# Designing a nanobody against a Daphnia SAM domain-containing protein

The target is a SAM domain-containing protein from the water flea Daphnia, and the sequence used may represent just one domain. The site is largely helical and mixes charged side chains with greasy leucines and methionines.

Target sequence: MPSITKEMNTSGDNLNPAKPKPKATRPKPVYLWTTYDVQKWFRRHCSDFYTVYSDKMIQNGICGRALLRMNDISLERLGIQNAEHREEIWRQITKLRLKADILEMKDMEIRCKLNQEYKA

Starting binder, a 124-residue nanobody: QVQLQESGGGLVQAGGSLRLSCAASGRTFSDYNMGWFRQAPGKEREFVAAISGLTGITYDADSVKGRFAISRDNAKNTVYLQMNSLKPEDTAVYYCAAAGFYGLRLLLSPEAYWGQGTQVTVSS

In silico complex, binder last:
């Protein structure tokens, strides 16, 4: 698939009409996220829980691949005992999964059009 | 060892329907991304449809949108492609593919599993 055009990557940041639209960048695929990347996401999207649970995520080495595999049981085993907290964190993980699928699908379509499948 | 086996291909008149099946053996692919690709003589292999291992959401190529539907039955370790309103330009060998659930683009990687393909021929 060909790479997604720069216009697709800027759609979320075009609410500032006084400036030129910034050039889009392709977000790093979630499955390549390091533990540092996961912490940045957790702080931004689960801010109410960051100070309480960030250490548990760090201690367990939660990288992007691990984050995408999380469910209610694994969140509880991580030490997140409050069910309402697990539900909200799970909701954010679910939204992240959907966003990741959309980006991966667009990338796959672009790569197929440019005949770049199977290249490093 | 892991195998993907396509079935359900054949000859059909334009406007007709076929359902392709892809049975997996040697491991469970319930959390894997699964997809269908096709290759017509003298053309590059093209994406047809995929179902996400992460979300279960399906994605269709524009050329087949509204006519084809991918689905899966995890109990049978099988993925399907329902093909309706078939056209002569749908004539191709159809391939099933499977890749880890972490990213849909992994269907295009060397690590993806592929079947041997099943011929679909649509006569006018």
């Amino acid at each position: 698939m060909p790479s997604i055009t720069k216009e697709m990557n800027t759609s979320g940041d075009n609410l500032n009409p006084a400036k030129p639209k910034p050039k889009a960048t392709r977000p790093k695929p979630v499955y390549l996220w390091t533990t540092y990347d996961v912490q940045k996401w957790f702080r931004r999207h689960c801010s109410d829980f960051y100070t309480v649970y960030s250490d548990k995520m760090i201690q367990n080495g939660i990288c992007g691949r691990a984050l995408l595999r999380m469910n209610d049981i694994s969140l509880e085993r991580l030490g997140i005992q409050n069910a309402e907290h697990r539900e909200e964190i799970w909701r954010q993980i679910t939204k992240l999964r959907l966003k990741a699928d959309i980006l991966e699908m667009k990338d796959m379509e672009i790569r197929c059009k440019l005949n770049q499948e199977y290249k490093a | 060892q892991v195998q993907l086996q396509e079935s359900g291909g054949g000859l059909v008149q334009a406007g007709g329907s076929l359902r392709l099946s892809c049975a997996a053996s040697g491991r469970t692919f319930s959390d894997y991304n699964m997809g269908w690709f096709r290759q017509a003589p003298g053309k590059e292999r093209e994406f047809v449809a995929a179902i996400s291992g992460l979300t279960g959401i399906t994605y269709d190529a524009d050329s087949v949108k509204g006519r084809f539907a991918i689905s899966r039955d995890n109990a049978k370790n099988t993925v399907y492609l329902q093909m309706n309103s078939l056209k002569p330009e749908d004539t191709a060998v159809y391939y099933c593919a499977a890749a880890g659930f972490y990213g849909l683009r992994l269907l295009l990687s060397p690590e993806a599993y592929w079947g041997q393909g099943t011929q679909v021929t649509v006569s006018s």

Numbering runs sequentially along each chain, without an antibody numbering scheme. All structures and binding effects here are predicted by computer, not measured. Each variant carries two substitutions and is compared with the working design, the best binder so far.

## CDR2 and the CDR3 leucines

With Ser52Pro and Leu54Glu, predicted affinity for the target is sharply reduced. In the starting binder, Ser52 hydrogen-bonds to target Asp101 and Leu54 rests against target Leu68. The variant cannot be placed on the target with confidence. Proline has no hydroxyl to offer, and glutamate puts a charge where a greasy contact was, so either could be responsible.

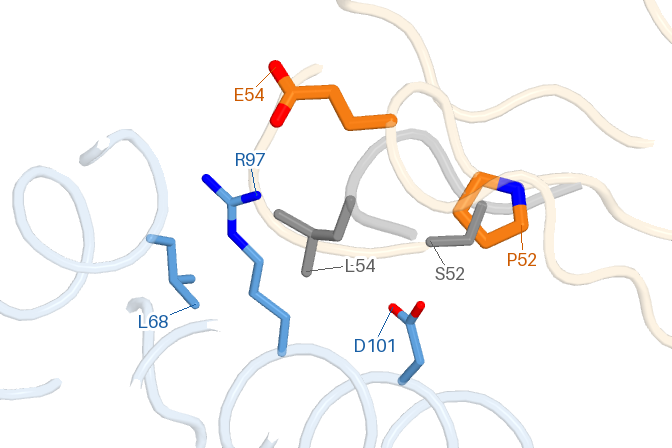
Ser52Pro and Leu54Glu laid onto the earlier pose near target Leu68, Arg97 and Asp101, with old side chains in gray, new ones in orange and target residues in blue. Throughout, dashed lines are the polar contacts of just the one model drawn; the discussion ignores those that don't recur across predictions.

With Leu54Asn and Leu108Asn introduced, predicted affinity falls. The binder's leucines cover target Leu68 and, from position 108, target Met108, Arg111 and Cys112. Neither asparagine keeps a steady contact, and the binder adopts a different pose. Small polar amides are probably poor replacements for this nonpolar packing.

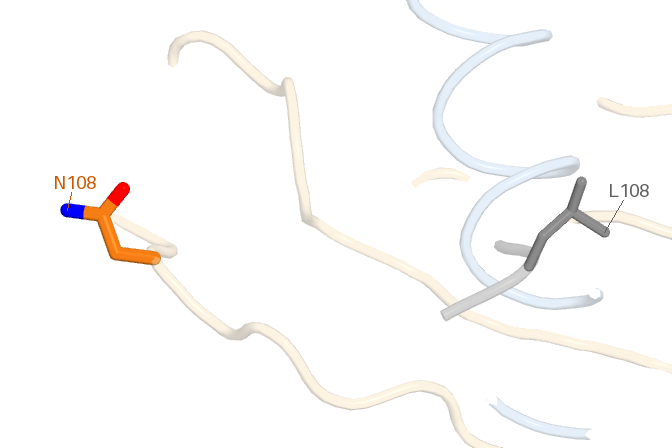
Leu108Asn, with the old binder laid onto the new pose and no target residue close enough to draw.

Given Leu104Lys and Leu108His, affinity will probably drop steeply. Binder Leu104 lies against target Asp101, Glu104 and Met105, so lysine might seem a natural partner for the two acids. Yet no reliable pose emerges. Any charge pairing apparently fails to make up for removing two leucines.

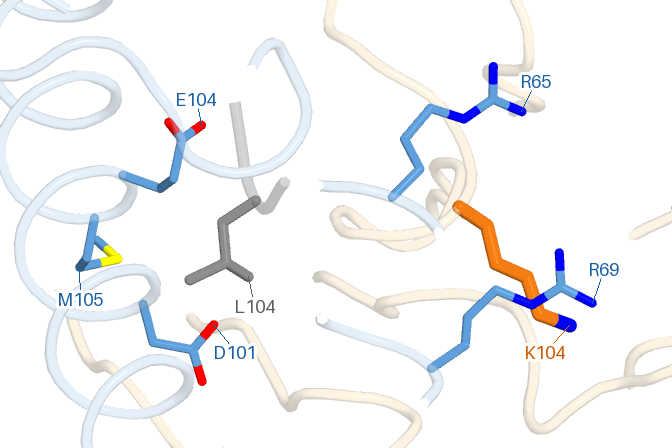
Leu104Lys laid onto the earlier pose, near target Asp101, Glu104 and Met105.

Gly53Ala with Ile57Val is worth a look, because it improves predicted binding. Binder position 53 has no steady target contact before or after. Ile57 grazes target Leu98, while the smaller valine grazes both Leu98 and Met105. Binder Arg105 also loses its salt bridge to target Glu104. These contacts do not explain the gain, though alanine might stiffen the loop. This variant becomes the working design.

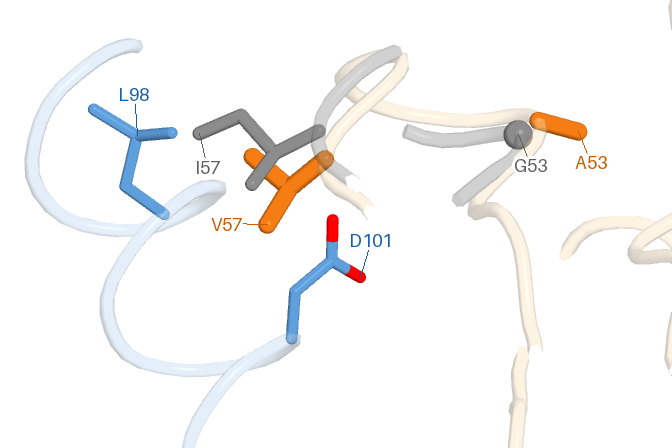
Gly53Ala and Ile57Val, with target Leu98 and Asp101.

## CDR3 and the charged faces of the site

After Ser52Tyr and Arg105Leu, modelled affinity is greatly reduced. Binder Arg105 packs against target Pro29 and Glu104 and forms a salt bridge with Asp107, despite the like charge of nearby Arg111. Leucine cannot make that bridge, and tyrosine may be too large for Ser52's place beside target Asp101. The variant has no dependable pose to show which matters more.

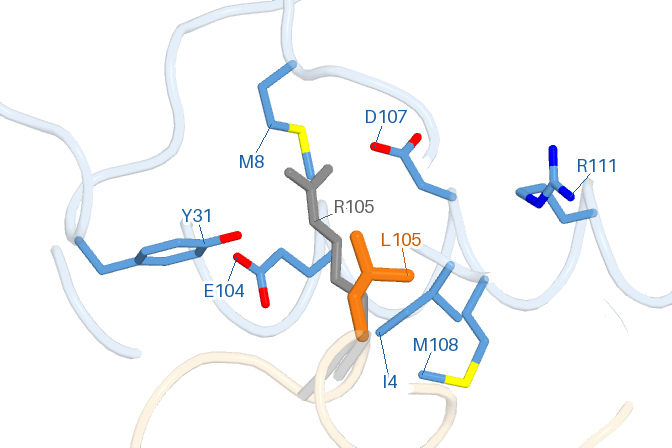
Arg105Leu, with target residues including Tyr31, Glu104, Asp107 and Arg111.

With Asp31Asn and Phe101Trp in place, predicted affinity rises. Binder Asp31 has a salt bridge to target Arg69, whereas asparagine makes no steady contact. Binder Phe101 lies against Arg69 alone, but tryptophan reaches target Arg65 too. Elsewhere, binder Leu106 gains packing on target Tyr31, while binder Tyr102 lets go of target Arg69 and Leu54 of target Arg97.

A broad aromatic ring suits the flat, positive ends of arginines, which may outweigh the lost contacts, although neither substitution is tested alone. Both enter the working design.

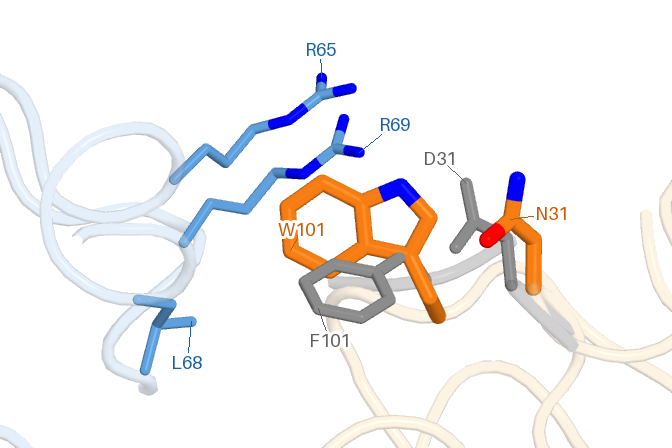
Phe101Trp and Asp31Asn, with target Arg65, Leu68 and Arg69.

If Trp101Tyr and Arg105Val are made, affinity will probably decrease markedly. Tyrosine only brushes target Arg69, where tryptophan covers two arginines. Valine still touches target Tyr31 but gives up the binder arginine's hydrogen bonds to Tyr31 and Glu104 and its salt bridge to Asp107. Binder Tyr102 regains contact with target Arg69, which seems small compensation.

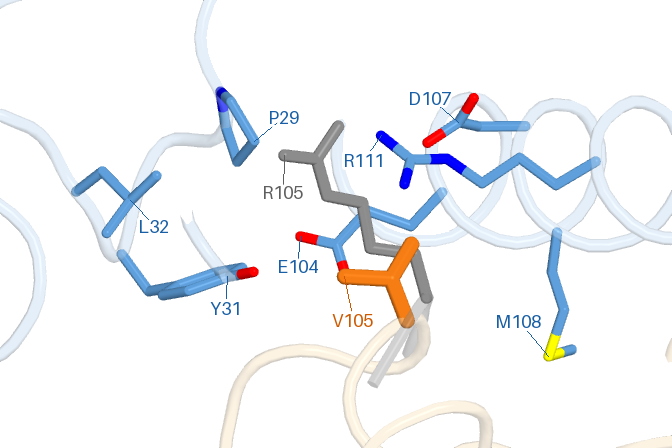
Arg105Val, with target residues including Pro29, Tyr31, Glu104 and Asp107.

Trp101Tyr with Arg105Tyr deserves attention, because it severely impairs predicted binding. This time binder Tyr101 packs against target Arg69 and hydrogen-bonds to it, but still misses Arg65. Binder Tyr105 lies against target Tyr31 and Arg111, with no salt bridge. Binder Ser52 and Tyr102 gain some packing, while Phe37, Leu106 and Leu108 lose some. Bulk at position 105 appears no substitute for charge, though the loss of tryptophan clouds both of these variants.

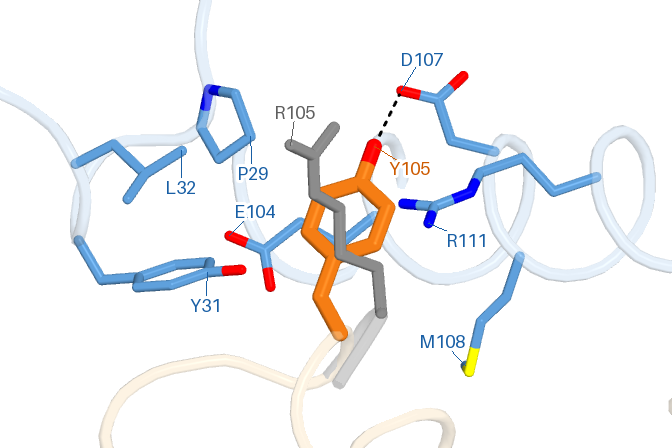
Arg105Tyr, with target residues including Tyr31, Glu104, Asp107 and Arg111.

Computed affinity after Gly103Leu and Arg105Phe is far lower. Binder Gly103 makes only glancing contact with target Tyr31 and Glu104, and the variant finds no convincing pose. Phenylalanine cannot pair with target Asp107, and leucine may crowd the loop or disfavor a bend that glycine allows.

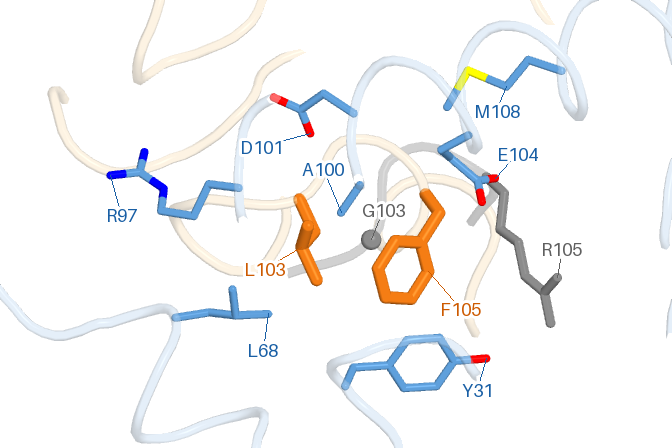
Gly103Leu and Arg105Phe, with target residues including Tyr31, Asp101 and Glu104.

With Tyr102Ile and Gly103Leu introduced, predicted affinity falls heavily. Binder Tyr102 normally lies against target Tyr31 and Arg65, both good partners for an aromatic ring. Here the placement becomes uncertain even though binder Arg105 is intact. The missing ring, the missing glycine or both could account for it.

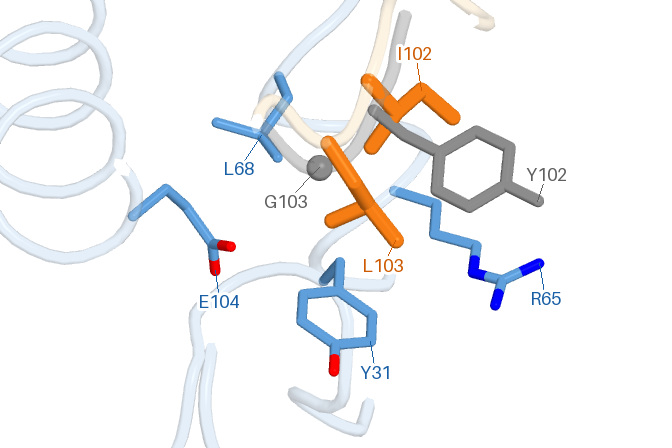
Tyr102Ile and Gly103Leu, with target Tyr31, Arg65, Leu68 and Glu104.

## Along the target helix from Arg97 to Cys112

Given Leu54Val and Leu108Lys, affinity will probably decrease sharply. No trustworthy pose remains. Valine may be too short to reach target Leu68 as leucine does. Lysine brings a positive charge to the binder position that packs against target Met108, Arg111 and Cys112, where the arginine could repel it.

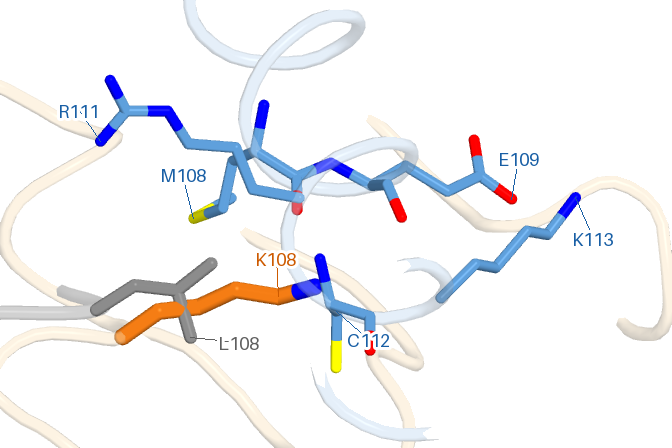
Leu108Lys laid onto the earlier pose, near target Met108, Arg111 and Cys112.

Leu104Asn with Leu106Ile is worth examining, because it greatly weakens predicted binding. Binder Leu104 packs against target Met105 and makes a backbone hydrogen bond with Glu104, while binder Leu106 touches target Tyr31. The variant's position on the target is unresolved. Asparagine, like lysine earlier, probably suits the methionine poorly, but the altered branching at position 106 may contribute.

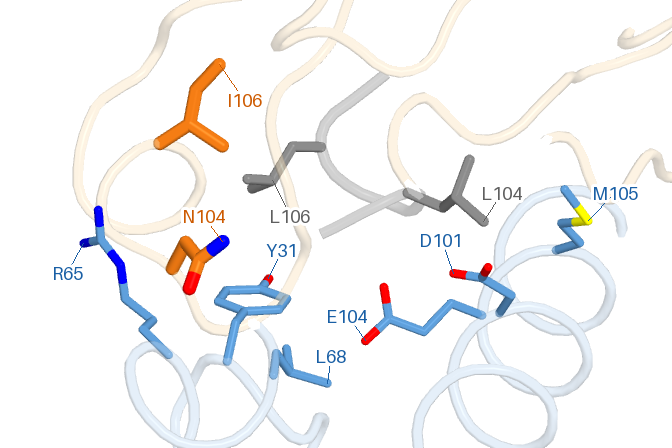
Leu104Asn and Leu106Ile laid onto the earlier pose, near target residues including Tyr31, Glu104 and Met105.

After Tyr59Gln and Arg105Gln, predicted affinity is much reduced. Binder Tyr59 spans target Met105, Lys106 and Glu109, hydrogen-bonding to the glutamate, whereas glutamine retains only Met105. Binder Gln105 keeps the backbone hydrogen bond with target Glu104 and packs against Glu104, Met108 and Arg111, but loses Tyr31 and the Asp107 salt bridge. The pose shifts. Polarity alone seems insufficient to replace the ring and the charge.

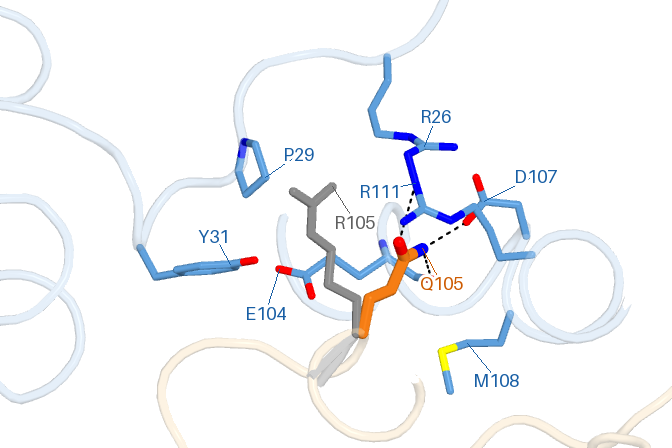
Arg105Gln, with target residues including Tyr31, Glu104, Asp107, Met108 and Arg111.

With Leu54Met and Gly103Tyr in place, modelled affinity falls. Methionine packs against target Arg97 instead of Leu68. Tyrosine, for all its size, only skims target Arg65 and Glu104. Nearby, binder Leu104 loses its backbone hydrogen bond, and binder Arg105 loses its packing on target Pro29 and its hydrogen bond to Tyr31. This suggests that a large side chain at position 103 unsettles its CDR3 neighbors.

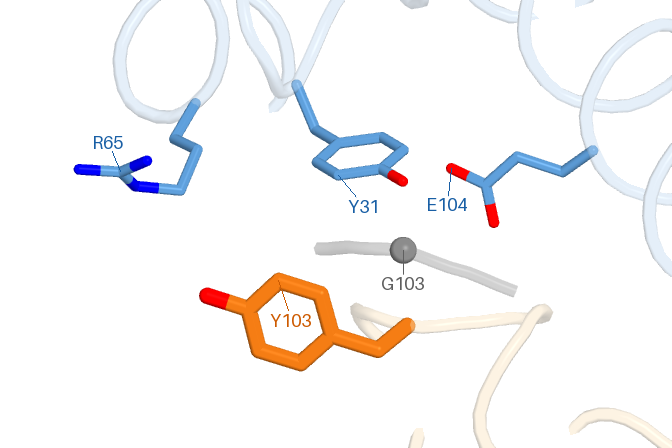
Gly103Tyr, with target Tyr31, Arg65 and Glu104.

If Thr55Val and Gly103Tyr are made, affinity will probably drop a long way. Binder Thr55 packs against target Arg97 and Leu98 and hydrogen-bonds to Asp101. Valine has nearly the same shape but no hydroxyl, and the variant has no credible pose. Since Gly103Tyr is less damaging alongside Leu54Met, the lost hydrogen bond plausibly adds to the cost.

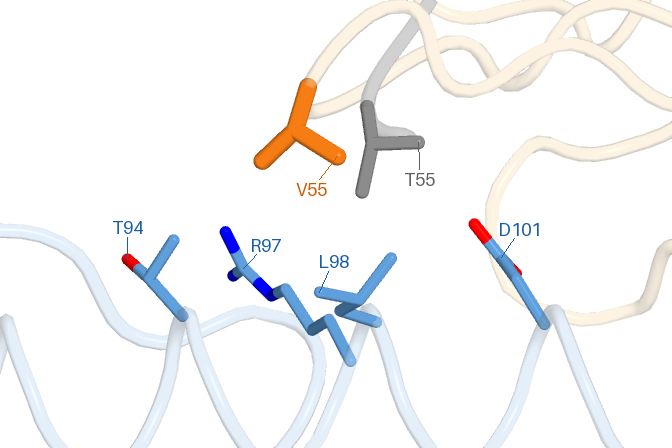
Thr55Val, with target Thr94, Arg97, Leu98 and Asp101.

Leu54Phe with Leu104Val is worth a look, because it strengthens predicted binding. Phenylalanine trades target Leu68 for Arg97, as methionine does, but offers the arginine a flat ring. Valine keeps the backbone hydrogen bond with target Glu104 and widens the packing from Met105 alone to Asp101, Glu104, Met105 and Met108. Binder Ala50 now meets target Met105, and Ser52 packs against target Asp101. A compact nonpolar residue may let the loops sit closer, though the credit cannot be divided. Both substitutions are kept.

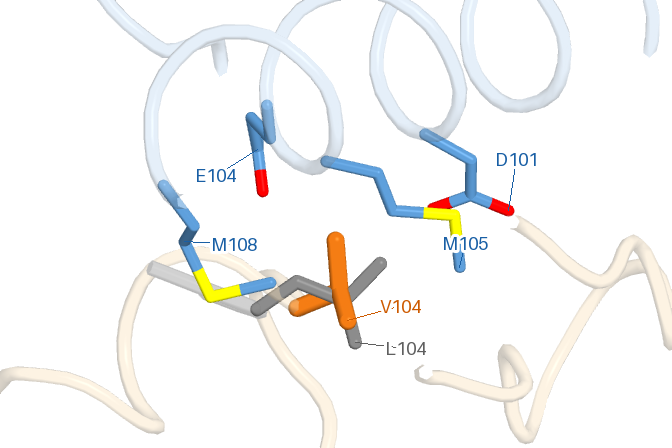
Leu104Val, with target Asp101, Glu104, Met105 and Met108.

## The whole interface

That variant is the best design overall, carrying Asp31Asn, Gly53Ala, Leu54Phe, Ile57Val, Phe101Trp and Leu104Val. It is predicted to bind far better than the starting nanobody, with a confidently modelled interface.

Final sequence: QVQLQESGGGLVQAGGSLRLSCAASGRTFSNYNMGWFRQAPGKEREFVAAISAFTGVTYDADSVKGRFAISRDNAKNTVYLQMNSLKPEDTAVYYCAAAGWYGVRLLLSPEAYWGQGTQVTVSS

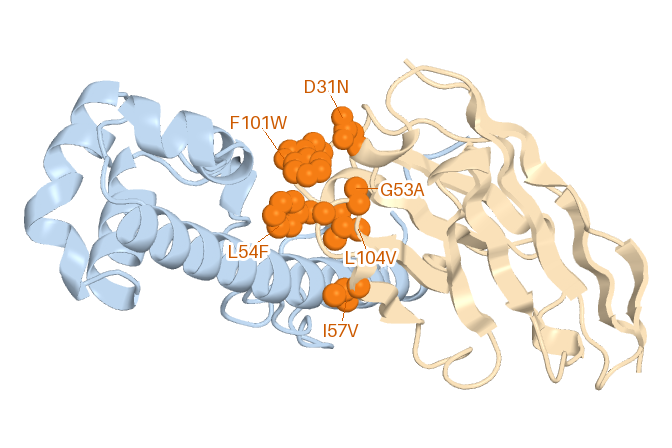
The final complex, with the target in pale blue, the binder in pale orange and side chains that differ from the start as orange spheres.

The predictions favor nonpolar cover for target Met105 and Met108, supplied by binder Phe47, Ala50, Tyr59, Val104, Leu107 and Leu108. They also favor aromatic rings against the target's arginines: binder Phe54 on Arg97, Trp101 on Arg69, and Tyr102 on Arg65 and neighboring Tyr31.

The target's acids appear to want specific partners. The favored design keeps the hydroxyls of binder Ser52 and Thr55 for Asp101, Tyr59 for Glu109, and the positive charge of Arg105 for Asp107.

On the binder, the predictions argue against replacing Arg105 with a neutral residue, adding bulk at Gly103, or putting polar or charged side chains at positions 54, 104 and 108. Because every substitution comes paired, these preferences are inferences, strongest where several variants agree.